# Side-chain swaps in a nanobody against a winged helix-turn-helix protein

The target was a winged helix-turn-helix domain-containing protein from Enterobacterales, possibly a single domain of it: MQNDETDMHMDDRIYGFVLDENTLFKIDTRKILFYSEDNFDQSIFFKAISLNETQARLLIYLLTYRHNIVINKNDILKGVWDEFDMSSSNQRLWQTVNILRRKLKSAGLAYDLISNERGHGYSIDGGRIKVLHIY

Starting nanobody, numbered sequentially along the chain rather than by an antibody scheme: QVQLQESGGGLVQPGGSLRLSCAASGRTFSTLDSSWFRQAPGKEREFVAVAFWRASDSFYADSVQGRFTVSRDDAKNTVYLQMNSLKPEDTAVYYCAILDDSSDDDVIVYWGQGTQVTVSS

Here is the predicted structure of the unmutated complex.
């Protein structure tokens, strides 16, 4: 059993997500880190890509619901924008997902994490995802 | 100025164990992630392990999973790598690295000088 006084709070205790064997998303610093065996930048053995608050919330939301066949776009808009008192739209969601895809690719992720489910939302290729819990 | 010094390397027979230490000075790293890399002769430097400052789990390269354990002693400002069931392919210079990713703009990596581990074939 956890040392938590309740039996429910494992999700509140997430440090980050392993996205594949070389790629980590850290929640507290909002960074995607890539630990490369090949160093494309000869001065740095790490590659890091920063996310803003909304981008990080979206990525956290998608990863949290990664087991859903489809993550419904209206639920995403509610969970990422509306519950944070921000205006939302399908266009803003689409733009933010595209930014995340580019940032994940730029960080070095070797597969397509986020797929469109046209008209309905998105899906996550969750087979490589591992959750890192806060100690 | 941050400085990292590895120690504990040496010659060991296959199946043996070593414990590497990385002592940091010039800054505490108790709120930073600590990692180990290694470089074999003629190969590129590769990731080995990371200890997260707030996570209960650590992350390991597939080649060392189950054999190596990373840990930290924040009071001594020191990170450790326990290496068990050593194999000839573990032969390398092992480097400690401290990652400072607290800035929105940049990630700063502090590197140690390295310590040689040799596993006799």
């Amino acid at each position: 059993m956890q040392n938590d006084e309740t039996d429910m709070h494992m999700d509140d205790r997430i440090y980050g997500f392993v996205l594949d064997e070389n790629t980590l998303f850290k929640i507290d610093t909002r960074k995607i880190l890539f630990y490369s065996e090949d160093n494309f930048d000869q001065s740095i053995f790490f590659k890091a890509i920063s996310l803003n608050e909304t981008q990080a919330r979206l990525l956290i939301y998608l990863l949290t619901y990664r087991h859903n066949i489809v993550i419904n776009k209206n639920d995403i808009l509610k969970g990422v924008w509306d519950e944070f008192d921000m205006s939302s739209s399908n266009q803003r969601l689409w733009q933010t997902v595209n930014i995340l895809r580019r940032k994940l690719k730029s960080a070095g992720l070797a597969y397509d994490l986020i797929s469109n489910e046209r008209g309905h939302g998105y899906s996550i290729d969750g087979g490589r995802i591992k959750v890192l819990h806060i100690y | 100025q941050v400085q990292l010094q590895e120690s504990g390397g040496g010659l060991v027979q296959p199946g043996g164990s070593l414990r590497l230490s990385c002592a940091a000075s010039g800054r505490t790293f108790s709120t930073l992630d600590s990692s180990w890399f290694r470089q074999a002769p003629g190969k590129e430097r590769e990731f080995v392990a990371v200890a997260f400052w707030r996570a209960s789990d650590s992350f390991y390269a597939d080649s060392v999973q189950g054999r190596f354990t990373v840990s930290r002693d924040d009071a001594k400002n020191t990170v450790y790598l326990q290496m068990n069931s050593l194999k000839p392919e573990d032969t390398a210079v092992y480097y400690c690295a401290i990652l400072d990713d607290s800035s929105d703009d940049d990630v700063i990596v502090y590197w140690g000088q390295g310590t040689q581990v040799t596993v006799s074939s």

None of these binders was made or tested, and all structures and effects on binding are computed predictions.

## Trial 1: Ser103 to Thr

The binder's Ser103, in CDR3, hydrogen-bonded through its backbone to the target's Lys31. Swapping it for Thr left predicted affinity about the same, and the starting design remained the running best. Thr103 made the same bond, and a backbone contact probably had little use for an extra methyl group.

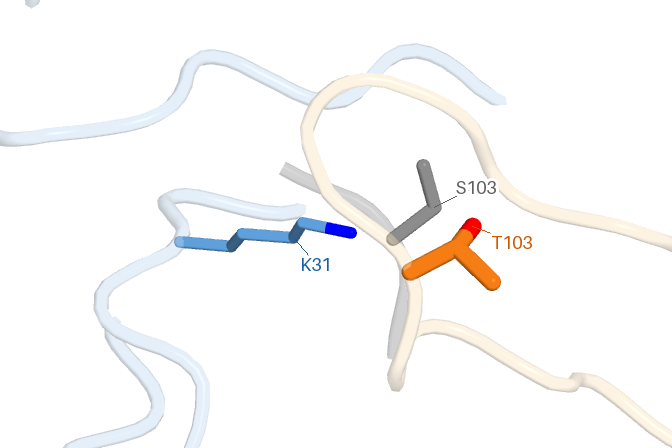
Ser103 to Thr beside Lys31, with the old side chain gray, the new one orange and target residues blue. Here and below, any dashes link polar atoms that lie close in one sampled model; the text follows the consensus of the predictions, so the two can differ.

## Trial 2: Ala55 to Tyr

Ala55 in CDR2 rested against the target's Tyr15. With Tyr in its place, the nanobody was less likely to bind, by the model, and the swap was dropped. The variant had no reliable placement on the target. One possibility is that a large ring did not fit where a methyl group had.

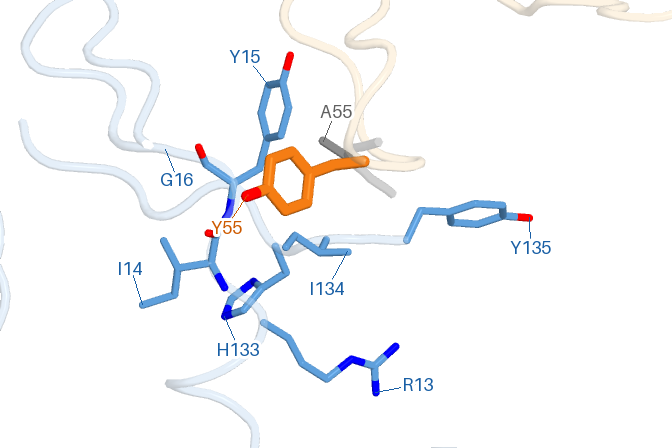
Ala55 to Tyr, laid onto the earlier design's pose, near target Tyr15, His133, Ile134 and Tyr135.

## Trial 3: Arg54 to Gly and Ser56 to Gly

In CDR2, Arg54 lay against the target's Tyr15 and Ile134 and shared a backbone-to-backbone hydrogen bond with Tyr135. Ser56 made the same kind of bond with His133 and leaned on Tyr135.

Turning both into Gly was predicted to destabilize the complex, so neither was kept. The model could not settle on a binding mode. Lost side-chain contacts or a floppier loop might have been responsible, but this trial could not separate the two swaps.

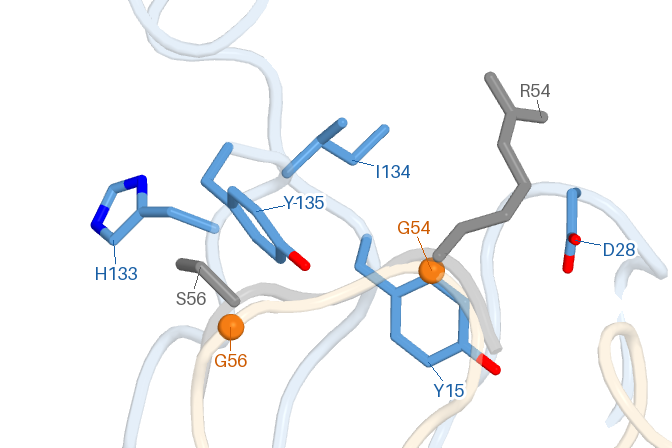
Arg54 to Gly and Ser56 to Gly, with target Tyr15, Asp28, His133, Ile134 and Tyr135.

## Trial 4: Asp57 to Tyr

Asp57, also in CDR2, only grazed the target's Val131 and Leu132. Predicted affinity was much higher with Tyr, and this variant became the running best.

Tyr57 lay against the target's Val18, Lys130 and Leu132. The likely benefit was that a broad ring covered nonpolar surface that a short, charged side chain suited poorly. Neighbors adjusted too: the binder's Phe52, for example, left Leu132 and met the target's Tyr35.

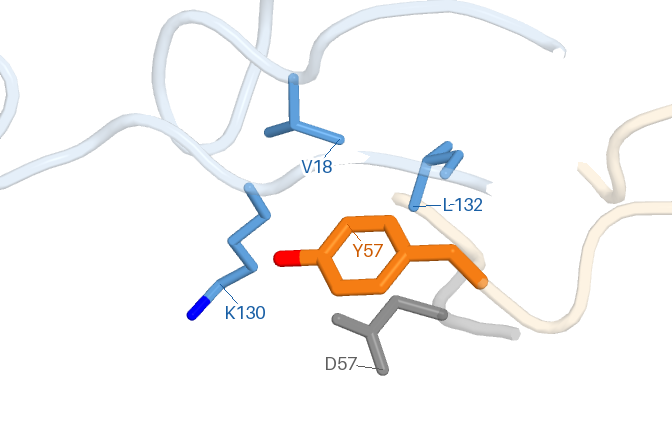
Asp57 to Tyr, with the old binder laid onto the new pose, beside target Val18, Lys130 and Leu132.

## Trial 5: Ser35 to Phe

The binder's Ser35, in CDR1, had no consistent contact with the target. The swap to Phe was predicted to destabilize the complex and was discarded.

Phe35 did reach the target's Tyr35 and Phe46, but the pose moved. The binder's Phe37 traded target Phe45 for Tyr35 and Phe46, while its Phe47 lost Ser36 and its Val50 lost Tyr35. The added bulk seems to have disturbed a better existing fit.

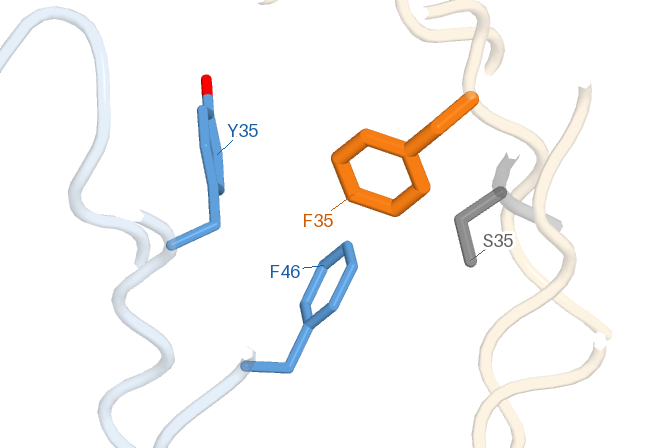
Ser35 to Phe on the binder, next to the target's Tyr35 and Phe46.

## Trial 6: Asp101 to Glu

Asp101 in CDR3 sat against the target's Lys26, Thr29 and Lys31. It formed a salt bridge with Lys26, a hydrogen bond with Thr29 and, through its backbone, another with Lys31.

Predicted affinity was essentially unchanged with Glu, and the running best kept Asp. Glu101 preserved all those contacts except the backbone bond, which suggests that either acid could serve this basic patch.

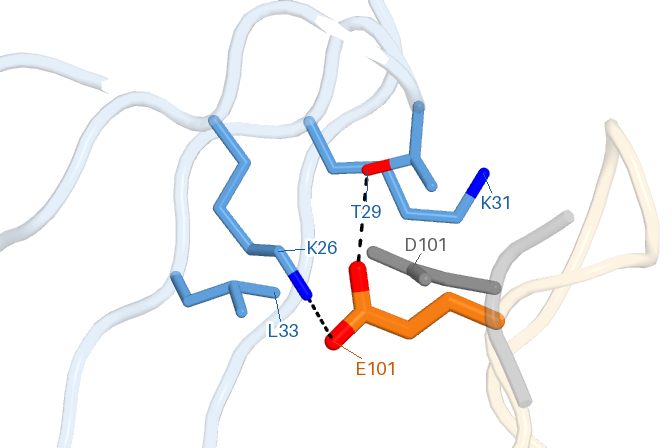
Asp101 to Glu among target Lys26, Thr29, Lys31 and Leu33.

## Trial 7: Phe59 to Pro

Phe59 in CDR2 covered a wide area of the target: Val18, Glu21, Asn22, Thr23, Leu24 and Tyr35. By the model, the Pro variant was far less likely to bind, and it was rejected.

No dependable pose emerged. Pro lacks both the reach of Phe and a backbone NH, so it may have removed the contacts and distorted the local backbone at once.

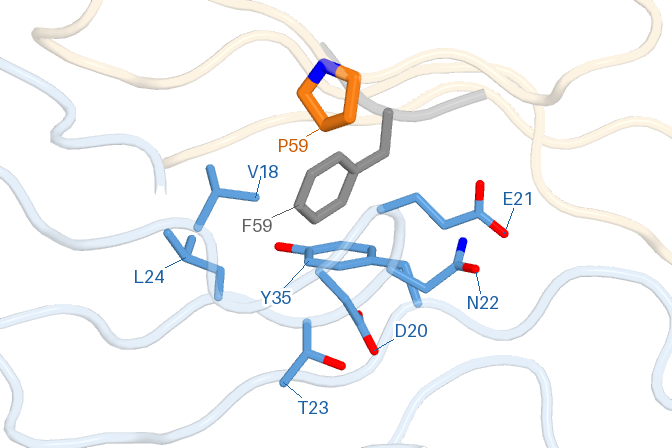
Phe59 to Pro, with target Val18, Glu21, Asn22, Thr23, Leu24 and Tyr35.

## Trial 8: Ser56 to Gly

In the running best, Ser56 of CDR2 made only glancing contact with the target's Tyr135. Swapping it alone for Gly was predicted to stabilize the complex, and the swap was carried forward.

Gly56 hardly touched Tyr135 either, but the binder's Arg54 rearranged. It gave up Ile134 and a hydrogen bond to the Tyr135 backbone, regained Tyr15 and formed a salt bridge with Asp28. Gly may have let the loop adopt a more favorable shape. In hindsight, losing Arg54 looked the likelier problem in trial 3, although that design also lacked Tyr57.

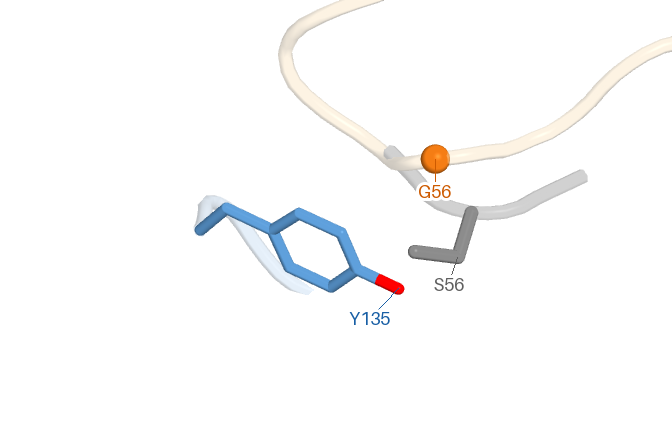
Ser56 to Gly near the target's Tyr135.

## Trial 9: Phe59 to Arg and Asp101 to Glu

Phe59 now touched the target's Glu21 and Asn22, while Asp101 still engaged Lys26, Thr29 and Lys31. Together, the swaps to Arg and Glu gave higher predicted affinity, and both entered the running best.

Arg59 hydrogen-bonded to Asn22 and to the backbones of Glu21 and Tyr35, and lay against those last two residues. Glu101 reproduced the contacts of Asp. Elsewhere, the binder's Tyr57 reached Leu24 and its Ser63 bonded to Glu37. Because Glu101 alone had made little difference in trial 6, Arg59 was the more probable source of the gain, with several hydrogen-bond donors facing a polar, acidic stretch.

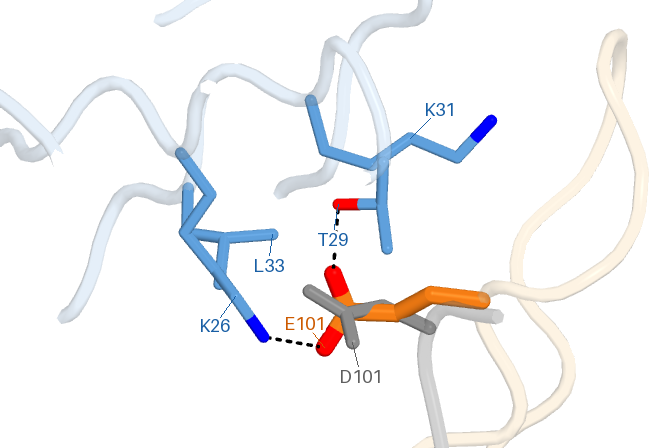
Asp101 to Glu, one of this trial's two swaps, with target Lys26, Thr29, Lys31 and Leu33.

## Trial 10: Glu101 to Leu

Glu101 held the salt bridge to the target's Lys26 and the hydrogen bond to Thr29, and also touched Lys31. Predicted affinity was lower with Leu, so Glu stayed.

Leu101 nestled against Lys26, Lys31 and Leu33 but could make neither polar interaction. Extra nonpolar contact apparently did not repay the loss of an acid beside two lysines.

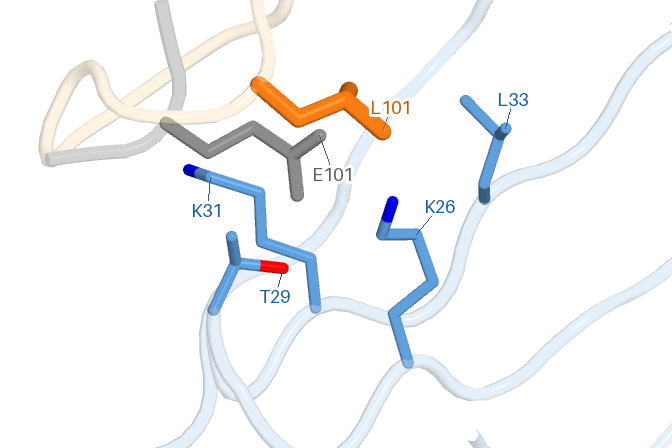
Glu101 to Leu among target Lys26, Thr29, Lys31 and Leu33.

## Trial 11: Tyr57 to Leu and Glu101 to Met

Tyr57 spanned the target's Val18, Leu24 and Leu132, and Glu101 bonded to Lys26 and Thr29. The two swaps were predicted to destabilize the complex greatly, and neither was adopted.

Leu57 reached only Leu132. Met101 touched Lys26, Thr29, Lys31 and Leu33 without a salt bridge or hydrogen bond. The binder's framework residues Phe37 and Phe47 also came away from target Tyr35. Either swap could have contributed, since each gave up interactions.

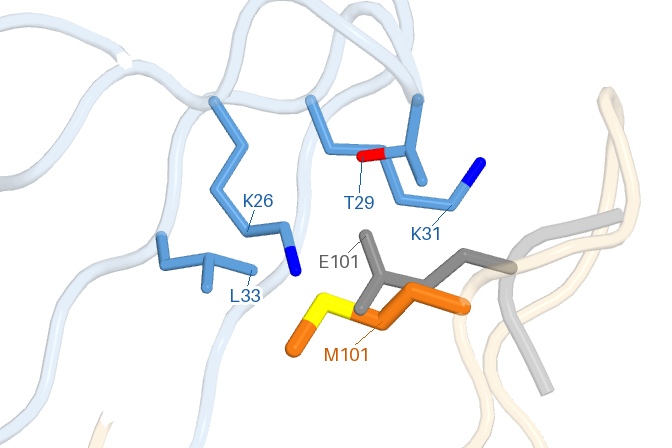
Glu101 to Met, one of this trial's two swaps, with target Lys26, Thr29, Lys31 and Leu33.

## Trial 12: Tyr57 to Asp

This swap restored the starting residue in place of the ring lying across the target's Val18, Leu24 and Leu132. Predicted affinity was far lower, and Tyr57 was retained.

Asp57 touched only Leu132, and the binder's Arg59 lost its hold on Glu21. Mirroring trial 4, this suggested that the ring covered the nonpolar patch and perhaps helped position its neighbor as well.

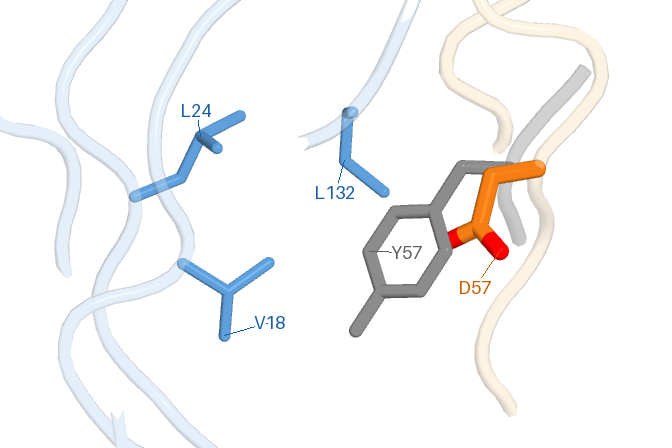
Tyr57 to Asp beside target Val18, Leu24 and Leu132.

## Trial 13: Arg59 to Lys

Arg59 hydrogen-bonded to the target's Asn22 and the backbones of Glu21 and Tyr35. Lys made the nanobody less likely to bind, by the model, and was not kept.

Lys59 preserved the bond to the Glu21 backbone and still touched Tyr35, but the other two bonds disappeared. Positive charge alone seemed insufficient, probably because the broad guanidinium group of Arg can bridge more acceptors than a single amine.

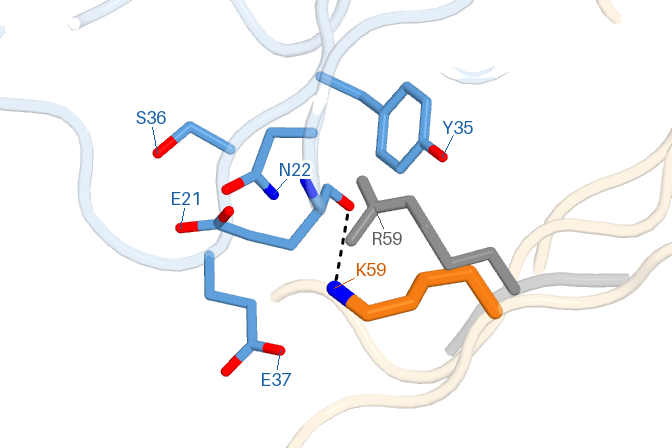
Arg59 to Lys, with target Glu21, Asn22, Tyr35, Ser36 and Glu37.

## Trial 14: Ala55 to Gly and Arg59 to Phe

Ala55 sat against the target's Tyr15 and Leu132, while Arg59 linked Glu21, Asn22 and Tyr35. The pair of swaps gave much lower predicted affinity and left the running best unchanged.

The model found no convincing pose. Phe could not supply the side-chain hydrogen bonds of Arg, though earlier designs had tolerated it. Gly55 removed a small contact and, next to Gly56, may have loosened the loop too much. Their separate effects remained unresolved.

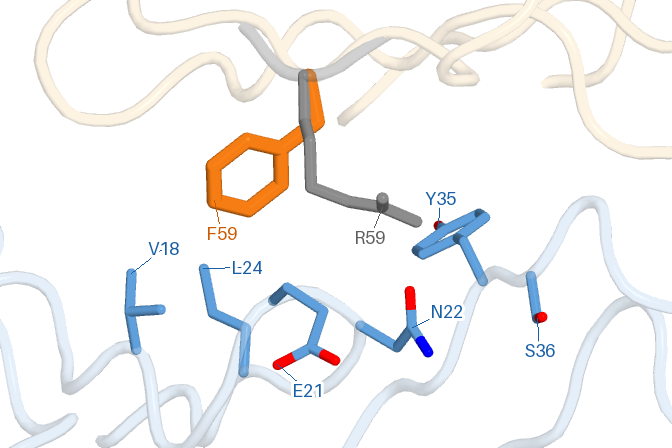
Arg59 to Phe, one of two swaps in a variant laid onto the earlier design's pose, near target Glu21, Asn22 and Tyr35.

## Trial 15: Arg59 to His

Here His replaced the Arg that bonded to the target's Glu21, Asn22 and Tyr35. The swap was predicted to destabilize the complex, and Arg stayed.

His59 still touched Glu21 and Tyr35 and found a hydrogen bond to Glu37, but made none of the original bonds. Shorter and mostly uncharged, it probably could not span the same acceptors.

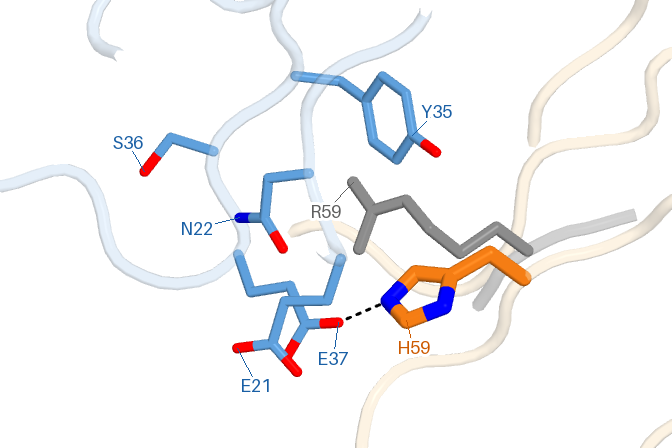
Arg59 to His, with target Glu21, Asn22, Tyr35, Ser36 and Glu37.

## Trial 16: Tyr57 to Leu

Tyr57, still covering the target's Val18, Leu24 and Leu132, was this time swapped for Leu alone. The model rated the variant much less likely to bind, and it was set aside.

Its placement was too uncertain to read contacts from. Hydrophobicity by itself appeared inadequate here, with the length and flat face of Tyr probably mattering too. This swap could have accounted for much of the loss in trial 11.

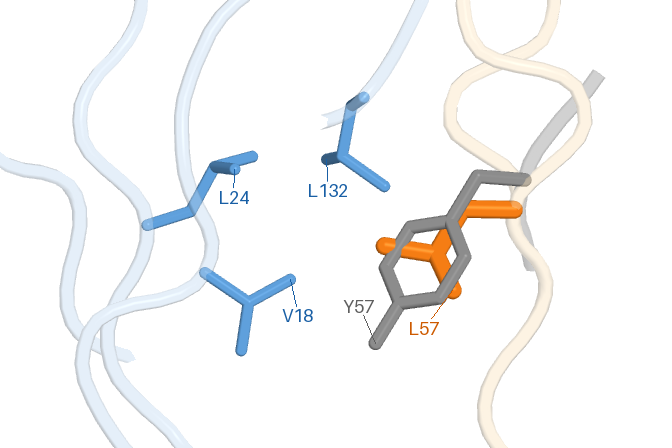
Tyr57 to Leu near target Val18, Leu24 and Leu132.

## Trial 17: Tyr57 to Leu and Asp105 to Glu

Tyr57 lay on the target's Val18, Leu24 and Leu132, and Asp105 in CDR3 hydrogen-bonded through its backbone to Ser50. With Leu and Glu at these positions, predicted affinity was far lower, and both swaps were dropped.

Again there was no trustworthy pose. Leu57 alone had already caused a large predicted loss, so little could be learned about Glu105 except that it did not rescue the design.

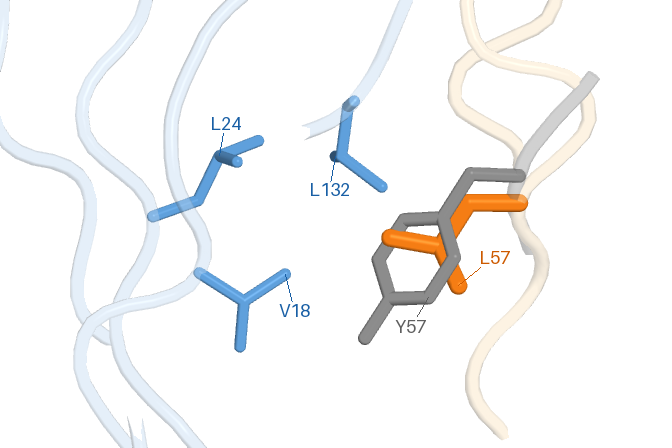
Tyr57 to Leu, one of this trial's two swaps, near target Val18, Leu24 and Leu132.

## The final design and what the target wants

The overall best came from trial 9 and carried Ser56 to Gly, Asp57 to Tyr, Phe59 to Arg and Asp101 to Glu. Its predicted affinity was much higher than that of the start, and its interface was modelled with confidence.

Final sequence: QVQLQESGGGLVQPGGSLRLSCAASGRTFSTLDSSWFRQAPGKEREFVAVAFWRAGYSRYADSVQGRFTVSRDDAKNTVYLQMNSLKPEDTAVYYCAILDESSDDDVIVYWGQGTQVTVSS

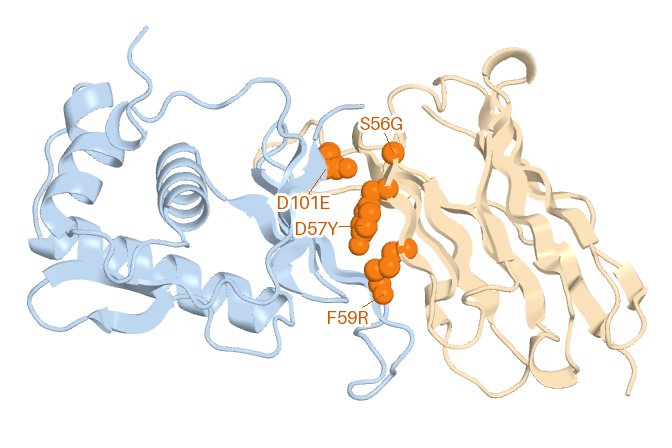
The final complex, with the target pale blue, the binder pale orange and the side chains that differ from the start as orange spheres.

The predictions favored CDR2 residues matched to two neighboring surfaces. Binder position 57 did best with Tyr across the target's nonpolar Val18, Leu24 and Leu132, and position 59 with Arg bonding to Glu21, Asn22 and Tyr35. They also favored Gly56 and a small Ala55, alongside an Arg54 that reached target Tyr15 and Asp28. In CDR3, position 101 called for an acid, either Asp or Glu, facing the target's Lys26 and Thr29.

The modelled interface also rested on residues that were never varied. The binder's Phe37, Phe47, Leu99, Val109 and Trp111 together covered the target's Leu33, Tyr35, Phe45 and Phe46, and its Asp33 made a further salt bridge to Lys26.

The predictions argued against bulky rings at binder positions 35 and 55, Asp or Leu at 57, Pro, Lys or His in place of Arg59, and a nonpolar residue at 101. Both designs with two glycines among positions 54 to 56 also fared worse, though the individual causes were not isolated.